A proline in an extended loop, flanked by other prolines, lay at the centre of the site addressed here on small ribosomal subunit protein uS10 from an unclassified Mycoplasma.

Target sequence: MQKLRIRLKAYDSKVLDESIKKIVEVLQGLEADIRGPIPLPTKIEKYTILRSVHKHKDSREQFERRTHVRLMDIYNPNNNIINKLKSLSLPSSVNIEIKF

Starting 64-residue minibinder: DPYEKVIKNGMKAYRYAKKGDAEKAEKYLRKSFESAKGYDPAKLAESLEENRKWFFKYYLPELQ

The two are predicted to dock like this:
């Protein structure tokens, strides 16, 4: 039982990708045994807002929010890898979950 | 464990993409996606397309 799982979430895929590259580069520098990153299904939430009408037809605005998710596993992590992951500085818009 | 299958199928997709077998790469990427907890195929076509683009951009940028 020597695996840790990292799940990263963000609304902005560019910020998420920058964070992933940072994490992978750090872990590669520590010679970690990395599987991934693999995308999980993007969560797409759609909202419709009706707008007032003044002439001959209603207008509708549609908004969406996308939550991007990336998954990776690290096998046989040593203490350096675990400590580095705990000390990572990521943008506040990126949510990171680490499970052992 | 569904997330273990997500990763295994995703890494298989990468191996096929690296061999130039785009058809099998896309097959296993779809299997990876379908292994995810809470997968709903009726709602996922747009998500699959976005994830396919990301996957190839990340793993095989020289093909762009």

All structures and effects on binding were computed from predicted interfaces, and none was measured.

That proline, target Pro39, sat between Pro37 and Pro41. The binder's third helix ran along this loop, its second helix touched target Pro41, and its first lay against target Arg35, Ile38, Leu40 and a neighbouring strand. Each edit was made in the best design so far, called the reference.

## Trial 1: W54Y

Binder Trp54, in helix 3, hydrogen-bonded to target Asp17 and lay against Pro37, Pro39 and Arg70. The predicted result of W54Y was a loss of binding relative to the reference. Tyrosine only grazed Asp17, the binder shifted, and its Asn51 lost a hydrogen bond to the backbone of target Leu40. The smaller ring probably could not span the same surface.

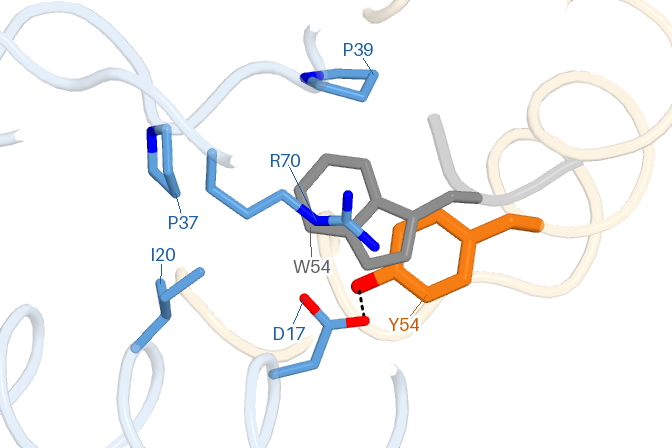
W54Y with target Asp17, Pro37, Pro39 and Arg70, showing the old side chain in gray, the new one in orange and target residues in blue. Throughout, dashed lines are the polar contacts of just the one model drawn; the text counts only contacts that most of the models share.

## Trial 2: W54F

W54F replaced the same tryptophan with a ring unable to hydrogen-bond to target Asp17. Against the reference, it was predicted to leave a poorer binder. Phenylalanine still touched target Asp17, Pro37, Pro39 and Arg70, suggesting that the indole's hydrogen bond or greater area mattered beyond simply reaching these residues.

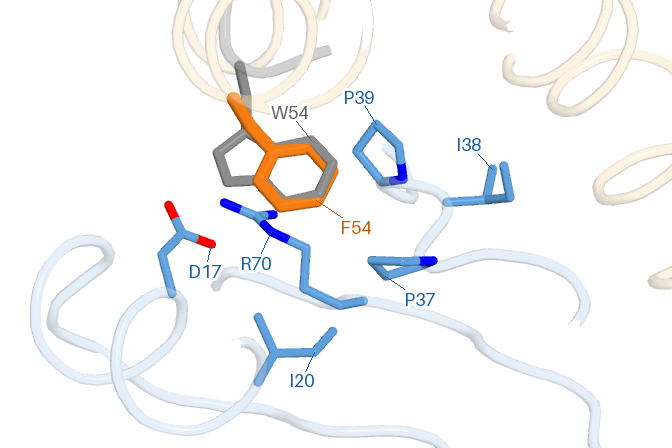
W54F beside target Asp17, Pro37, Pro39 and Arg70.

## Trial 3: V6I

Binder Val6, in helix 1, rested on target Ile38, Leu40 and Leu71. With V6I, predicted affinity rose sharply, and this variant became the reference. Isoleucine met target Pro41 instead. Binder Ile7 traded target Arg35 for Arg5, while binder Met11 gained target Ile38 and Asp73. The benefit may have come from this reseating of helix 1 more than from the added carbon's own contact.

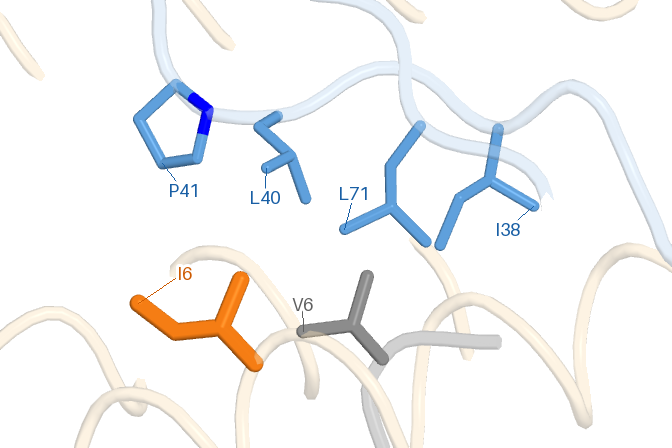
V6I among target Ile38, Leu40, Pro41 and Leu71.

## Trial 4: Y59F

Binder Tyr59, in helix 3, leaned on target Pro37 and hydrogen-bonded to the backbone of Gly36 and Pro37. The binder with Y59F was predicted to underperform the reference by a wide margin. The ring stayed against Pro37, but the hydrogen bonding disappeared. The hydroxyl had probably fastened this end of the helix to the loop's exposed backbone.

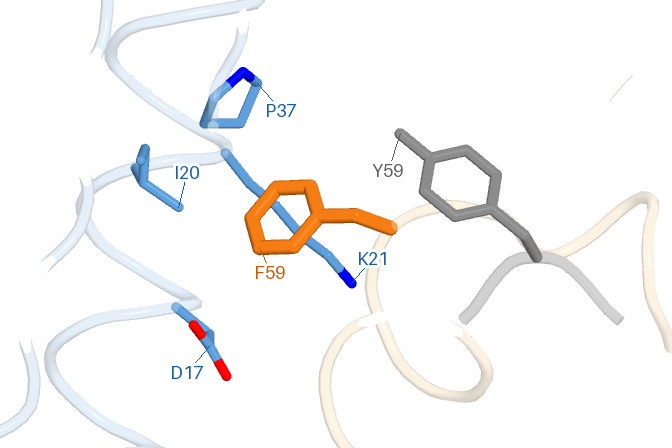
Y59F near target Asp17, Ile20 and Pro37, with the old binder laid onto the new pose.

## Trial 5: G10A

Binder Gly10, in helix 1, made only glancing contact with target Ile38. Introduced into the reference, G10A produced a large loss in computed binding. Alanine brushed target Pro39, Leu40 and Pro41, the binder moved, and its Tyr14 lost a hydrogen bond to the backbone of target Ile34. Even a methyl group seemed to disturb the helix's close approach to the loop.

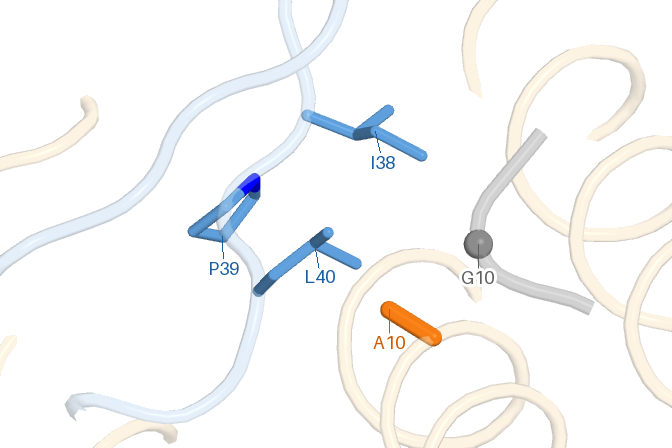
G10A facing target Ile38, Pro39 and Leu40.

## Trial 6: L44R

Binder Leu44, in helix 3, lay against target Pro41. Relative to the reference, L44R made a roughly equivalent binder in the prediction, and it was not kept. Arginine found no lasting partner, while binder Tyr39 gained a hydrogen bond to the backbone of target Thr42. Either the leucine contact contributed little or the new bond offset its loss.

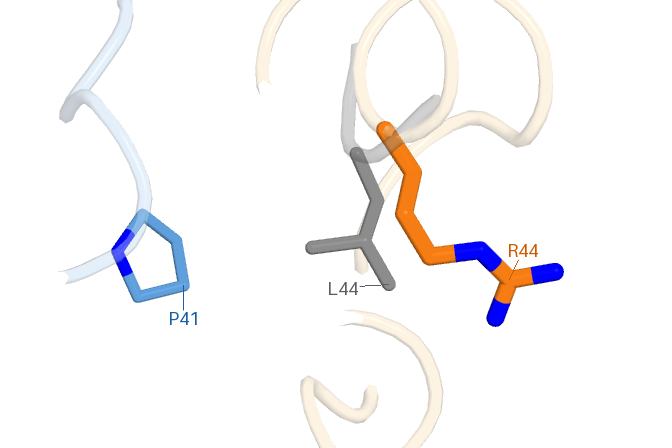
L44R beside target Pro41.

## Trial 7: N51F

In the reference, binder Asn51 of helix 3 touched target Pro39 and hydrogen-bonded to Thr42 and Arg70. When binding was modelled for N51F, the result was a large loss. The variant could not be placed reliably, so its contacts were unknown. A bulky ring without hydrogen-bonding groups plausibly suited this polar spot poorly.

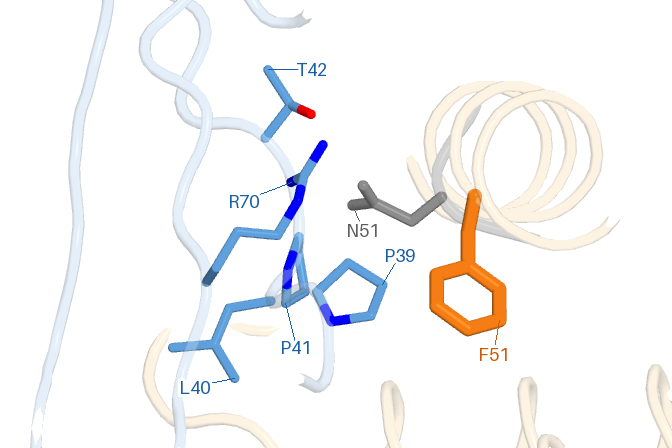
N51F with target Pro39, Thr42 and Arg70.

## Trial 8: W54Y

W54Y was tried again, now in the reference carrying V6I, where binder Trp54 still engaged target Asp17, Pro37, Pro39 and Arg70. The edit was predicted to leave a far poorer binder. Tyrosine touched only Asp17, without the hydrogen bond. The rearranged helix 1 apparently could not make up for losing the indole.

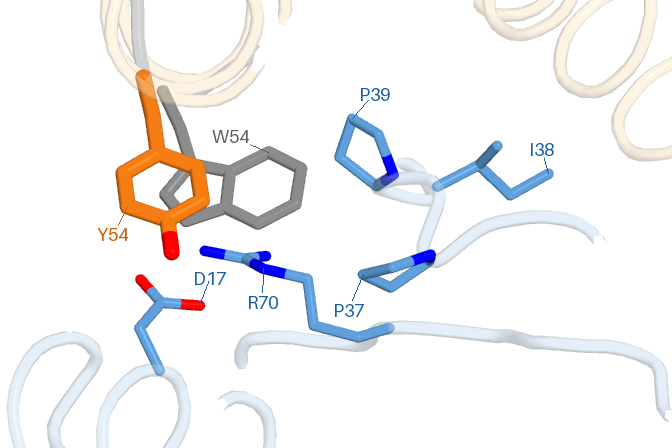
W54Y near target Asp17, Pro37, Pro39 and Arg70.

## Trial 9: F33K

Binder Phe33, in helix 2, covered target Pro39, Leu40 and Pro41. With F33K, predicted affinity fell steeply. No trustworthy arrangement of the complex emerged, but a flexible, charged lysine was probably a poor substitute for a flat ring over this nonpolar stretch.

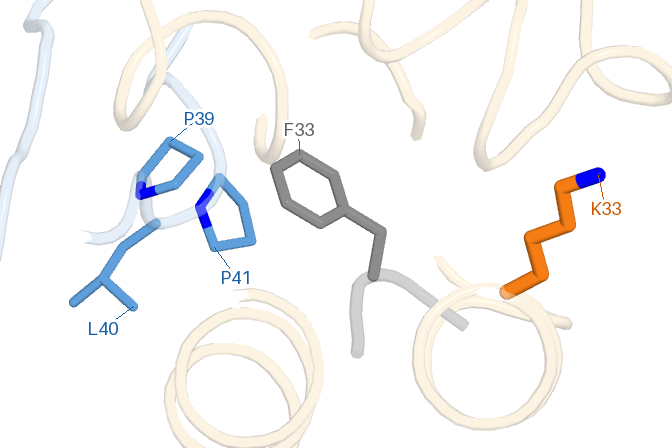
F33K laid onto the earlier design's pose, with target Pro39, Leu40 and Pro41.

## Trial 10: N51Q

N51Q lengthened the binder amide that touched target Pro39 and bonded to Thr42 and Arg70. The variant was predicted to roughly match the reference, and asparagine stayed. Glutamine reproduced those interactions, suggesting that the position tolerated extra length if the amide remained to donate and accept hydrogen bonds.

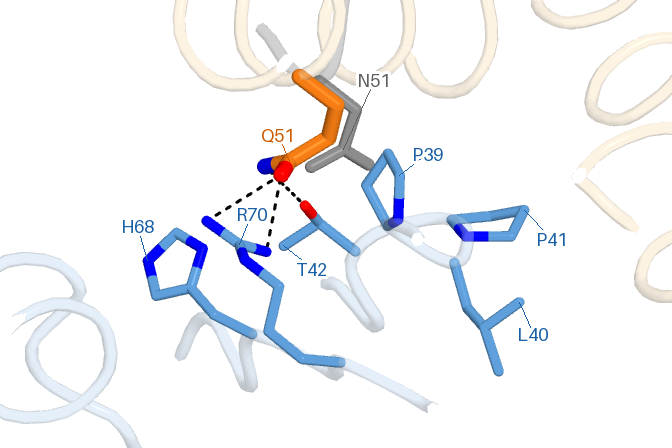
N51Q beside target Pro39, Thr42 and Arg70.

## Trial 11: Y59E

Binder Tyr59 held the target backbone at Gly36 and Pro37, with its ring against the proline. Introducing Y59E produced a large loss in predicted binding. Glutamate made no persistent contact, and distant interactions changed too, with binder Ile6 leaving target Pro41. The likely cause was that a carboxylate can neither cover a proline as a ring does nor donate a hydrogen bond to a backbone carbonyl.

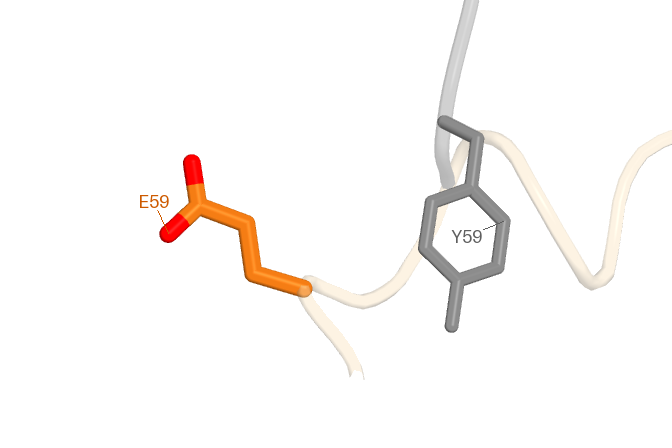
Y59E with the old binder laid onto the new pose and no target residue near enough to draw.

## Trial 12: I6E

Binder Ile6 rested on target Pro41. Relative to the reference, I6E made an approximately equal binder in the prediction and was not adopted. Glutamate only skimmed target Leu40 and Pro41. Snug hydrophobic contact here therefore seemed dispensable, and the Pro41 contact alone did not explain the earlier gain from V6I.

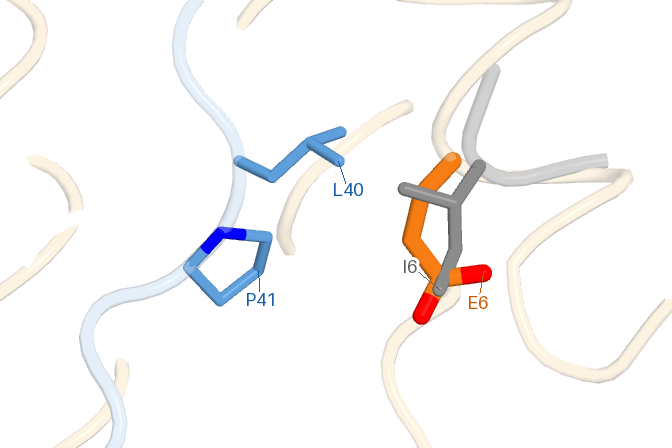
I6E next to target Leu40 and Pro41.

## Trial 13: N51W

N51W put the largest side chain where binder Asn51 met target Pro39, Thr42 and Arg70. Modelled binding showed a large loss relative to the reference. As with phenylalanine, the binder's placement was too uncertain to read contacts from. The indole's hydrogen-bond donor apparently could not stand in for a compact amide.

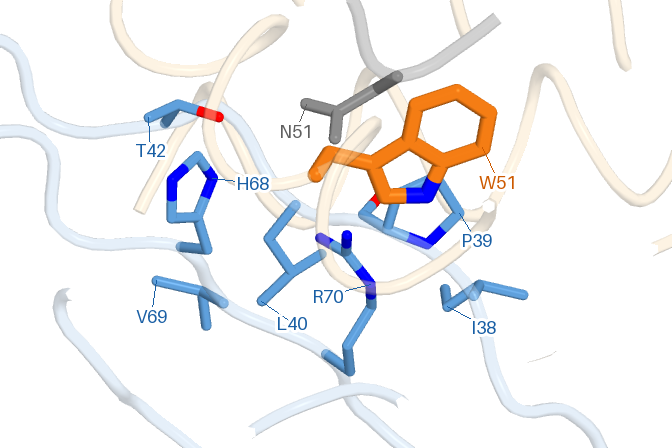
N51W laid onto the earlier design's pose, with target Pro39, Thr42, His68 and Arg70.

## Trial 14: G10I

G10I added a branched side chain where binder Gly10 just reached target Ile38. Against the reference, it was predicted to leave a much poorer binder. Isoleucine settled against target Ile38 and Pro39, but binder Ile6, Ile7 and Met11 lost target Pro41, Arg5 and Arg35, respectively, as other contacts formed. Together with G10A, this suggested that added bulk upset the seating of helix 1, even when it made contacts of its own.

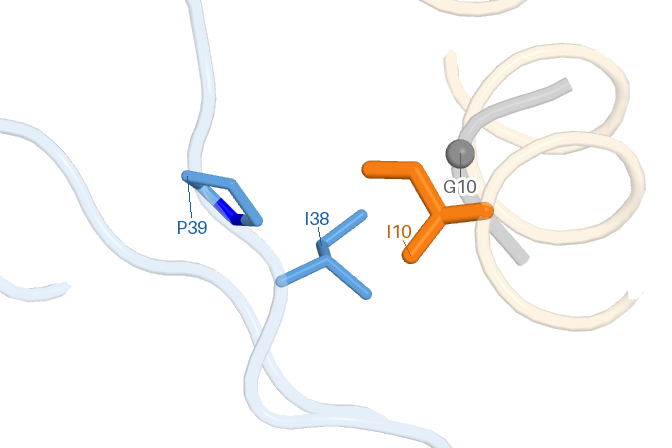
G10I facing target Ile38 and Pro39.

## Trial 15: I6Y

I6Y placed an aromatic ring where binder Ile6 touched target Pro41. With this edit, computed affinity fell far below that of the reference. Tyrosine lay against both target Leu40 and Pro41, so the contacts did not explain the loss. A rigid ring may have been harder to accommodate than isoleucine or glutamate.

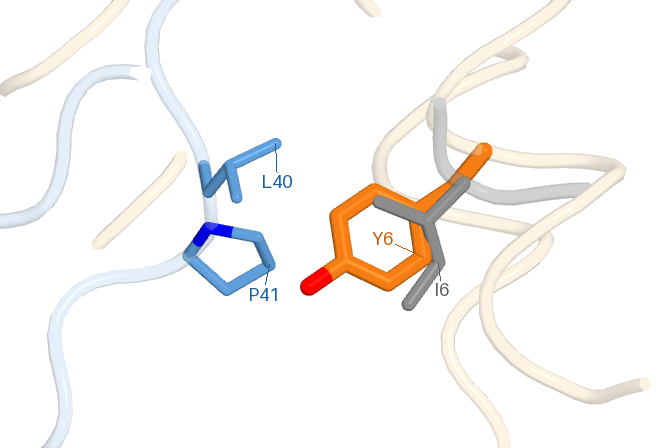
I6Y beside target Leu40 and Pro41.

## Trial 16: K43E

Binder Lys43, in helix 3, lay against target Ile44 and hydrogen-bonded to its backbone. The binder with K43E was predicted to outbind the reference and took its place. Glutamate gave up the backbone bond, kept the Ile44 contact and formed a salt bridge with target Lys46. Reversing the charge probably turned an unfavourable neighbour into a partner.

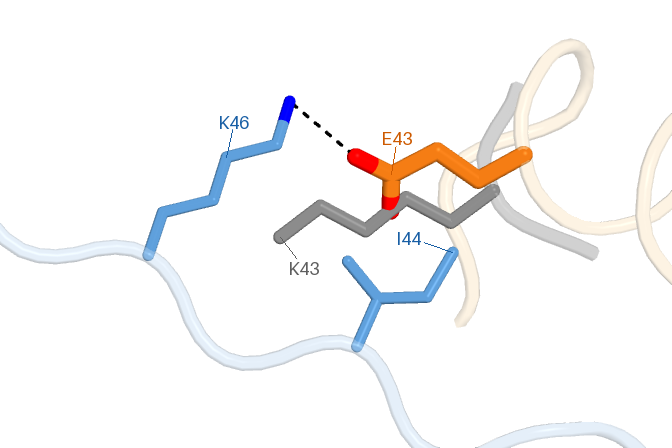
K43E with target Ile44 and Lys46.

## Trial 17: Y3K

Binder Tyr3, in the N-terminal loop, by now only brushed target Arg7. Introduced into the reference, Y3K produced essentially no change in predicted binding and was not retained. Lysine made no sustained contact with the target, consistent with a peripheral position that contributed little.

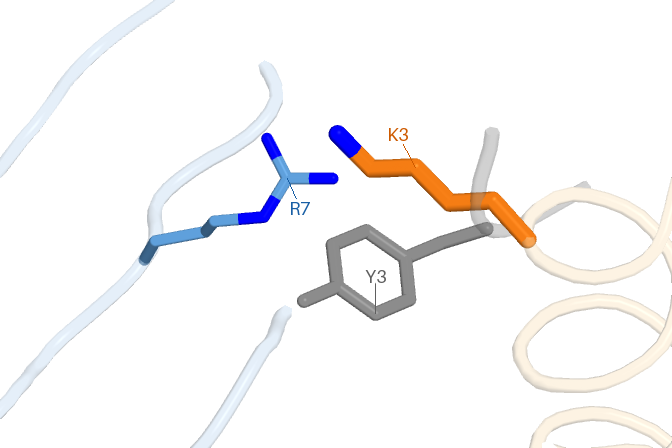
Y3K near target Arg7.

## The resulting design

The best design carried V6I+K43E and was predicted to bind far better than the start, with a confidently modelled interface.

Final sequence: DPYEKIIKNGMKAYRYAKKGDAEKAEKYLRKSFESAKGYDPAELAESLEENRKWFFKYYLPELQ

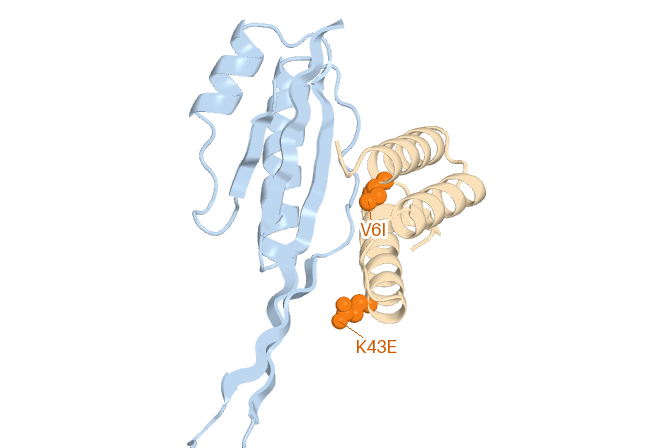
The whole final complex, with the target in pale blue, the binder in pale orange and the V6I+K43E side chains as orange spheres.

The predictions favoured a binder that covered the target's proline-rich loop with rings while satisfying the polar groups around it. In binder helix 3, this meant tryptophan at 54 to span target Pro37 and Pro39 and bond to Asp17, tyrosine at 59 to bond to the loop backbone, and asparagine or glutamine at 51 for target Thr42 and Arg70. Glutamate at binder position 43 complemented target Lys46, and binder Phe33 covered the target from Pro39 to Pro41.

In binder helix 1, fit appeared to matter more than added contact. Glycine was preferred at 10, while at 6 isoleucine did far better than valine and glutamate did about as well as isoleucine. Binder positions 3 and 44 accepted positively charged residues without predicted benefit. The binder changes to avoid, on these predictions, were added bulk at 10, tyrosine at 6, aromatic rings at 51, smaller rings at 54, lysine at 33 and loss of the phenolic hydroxyl at 59.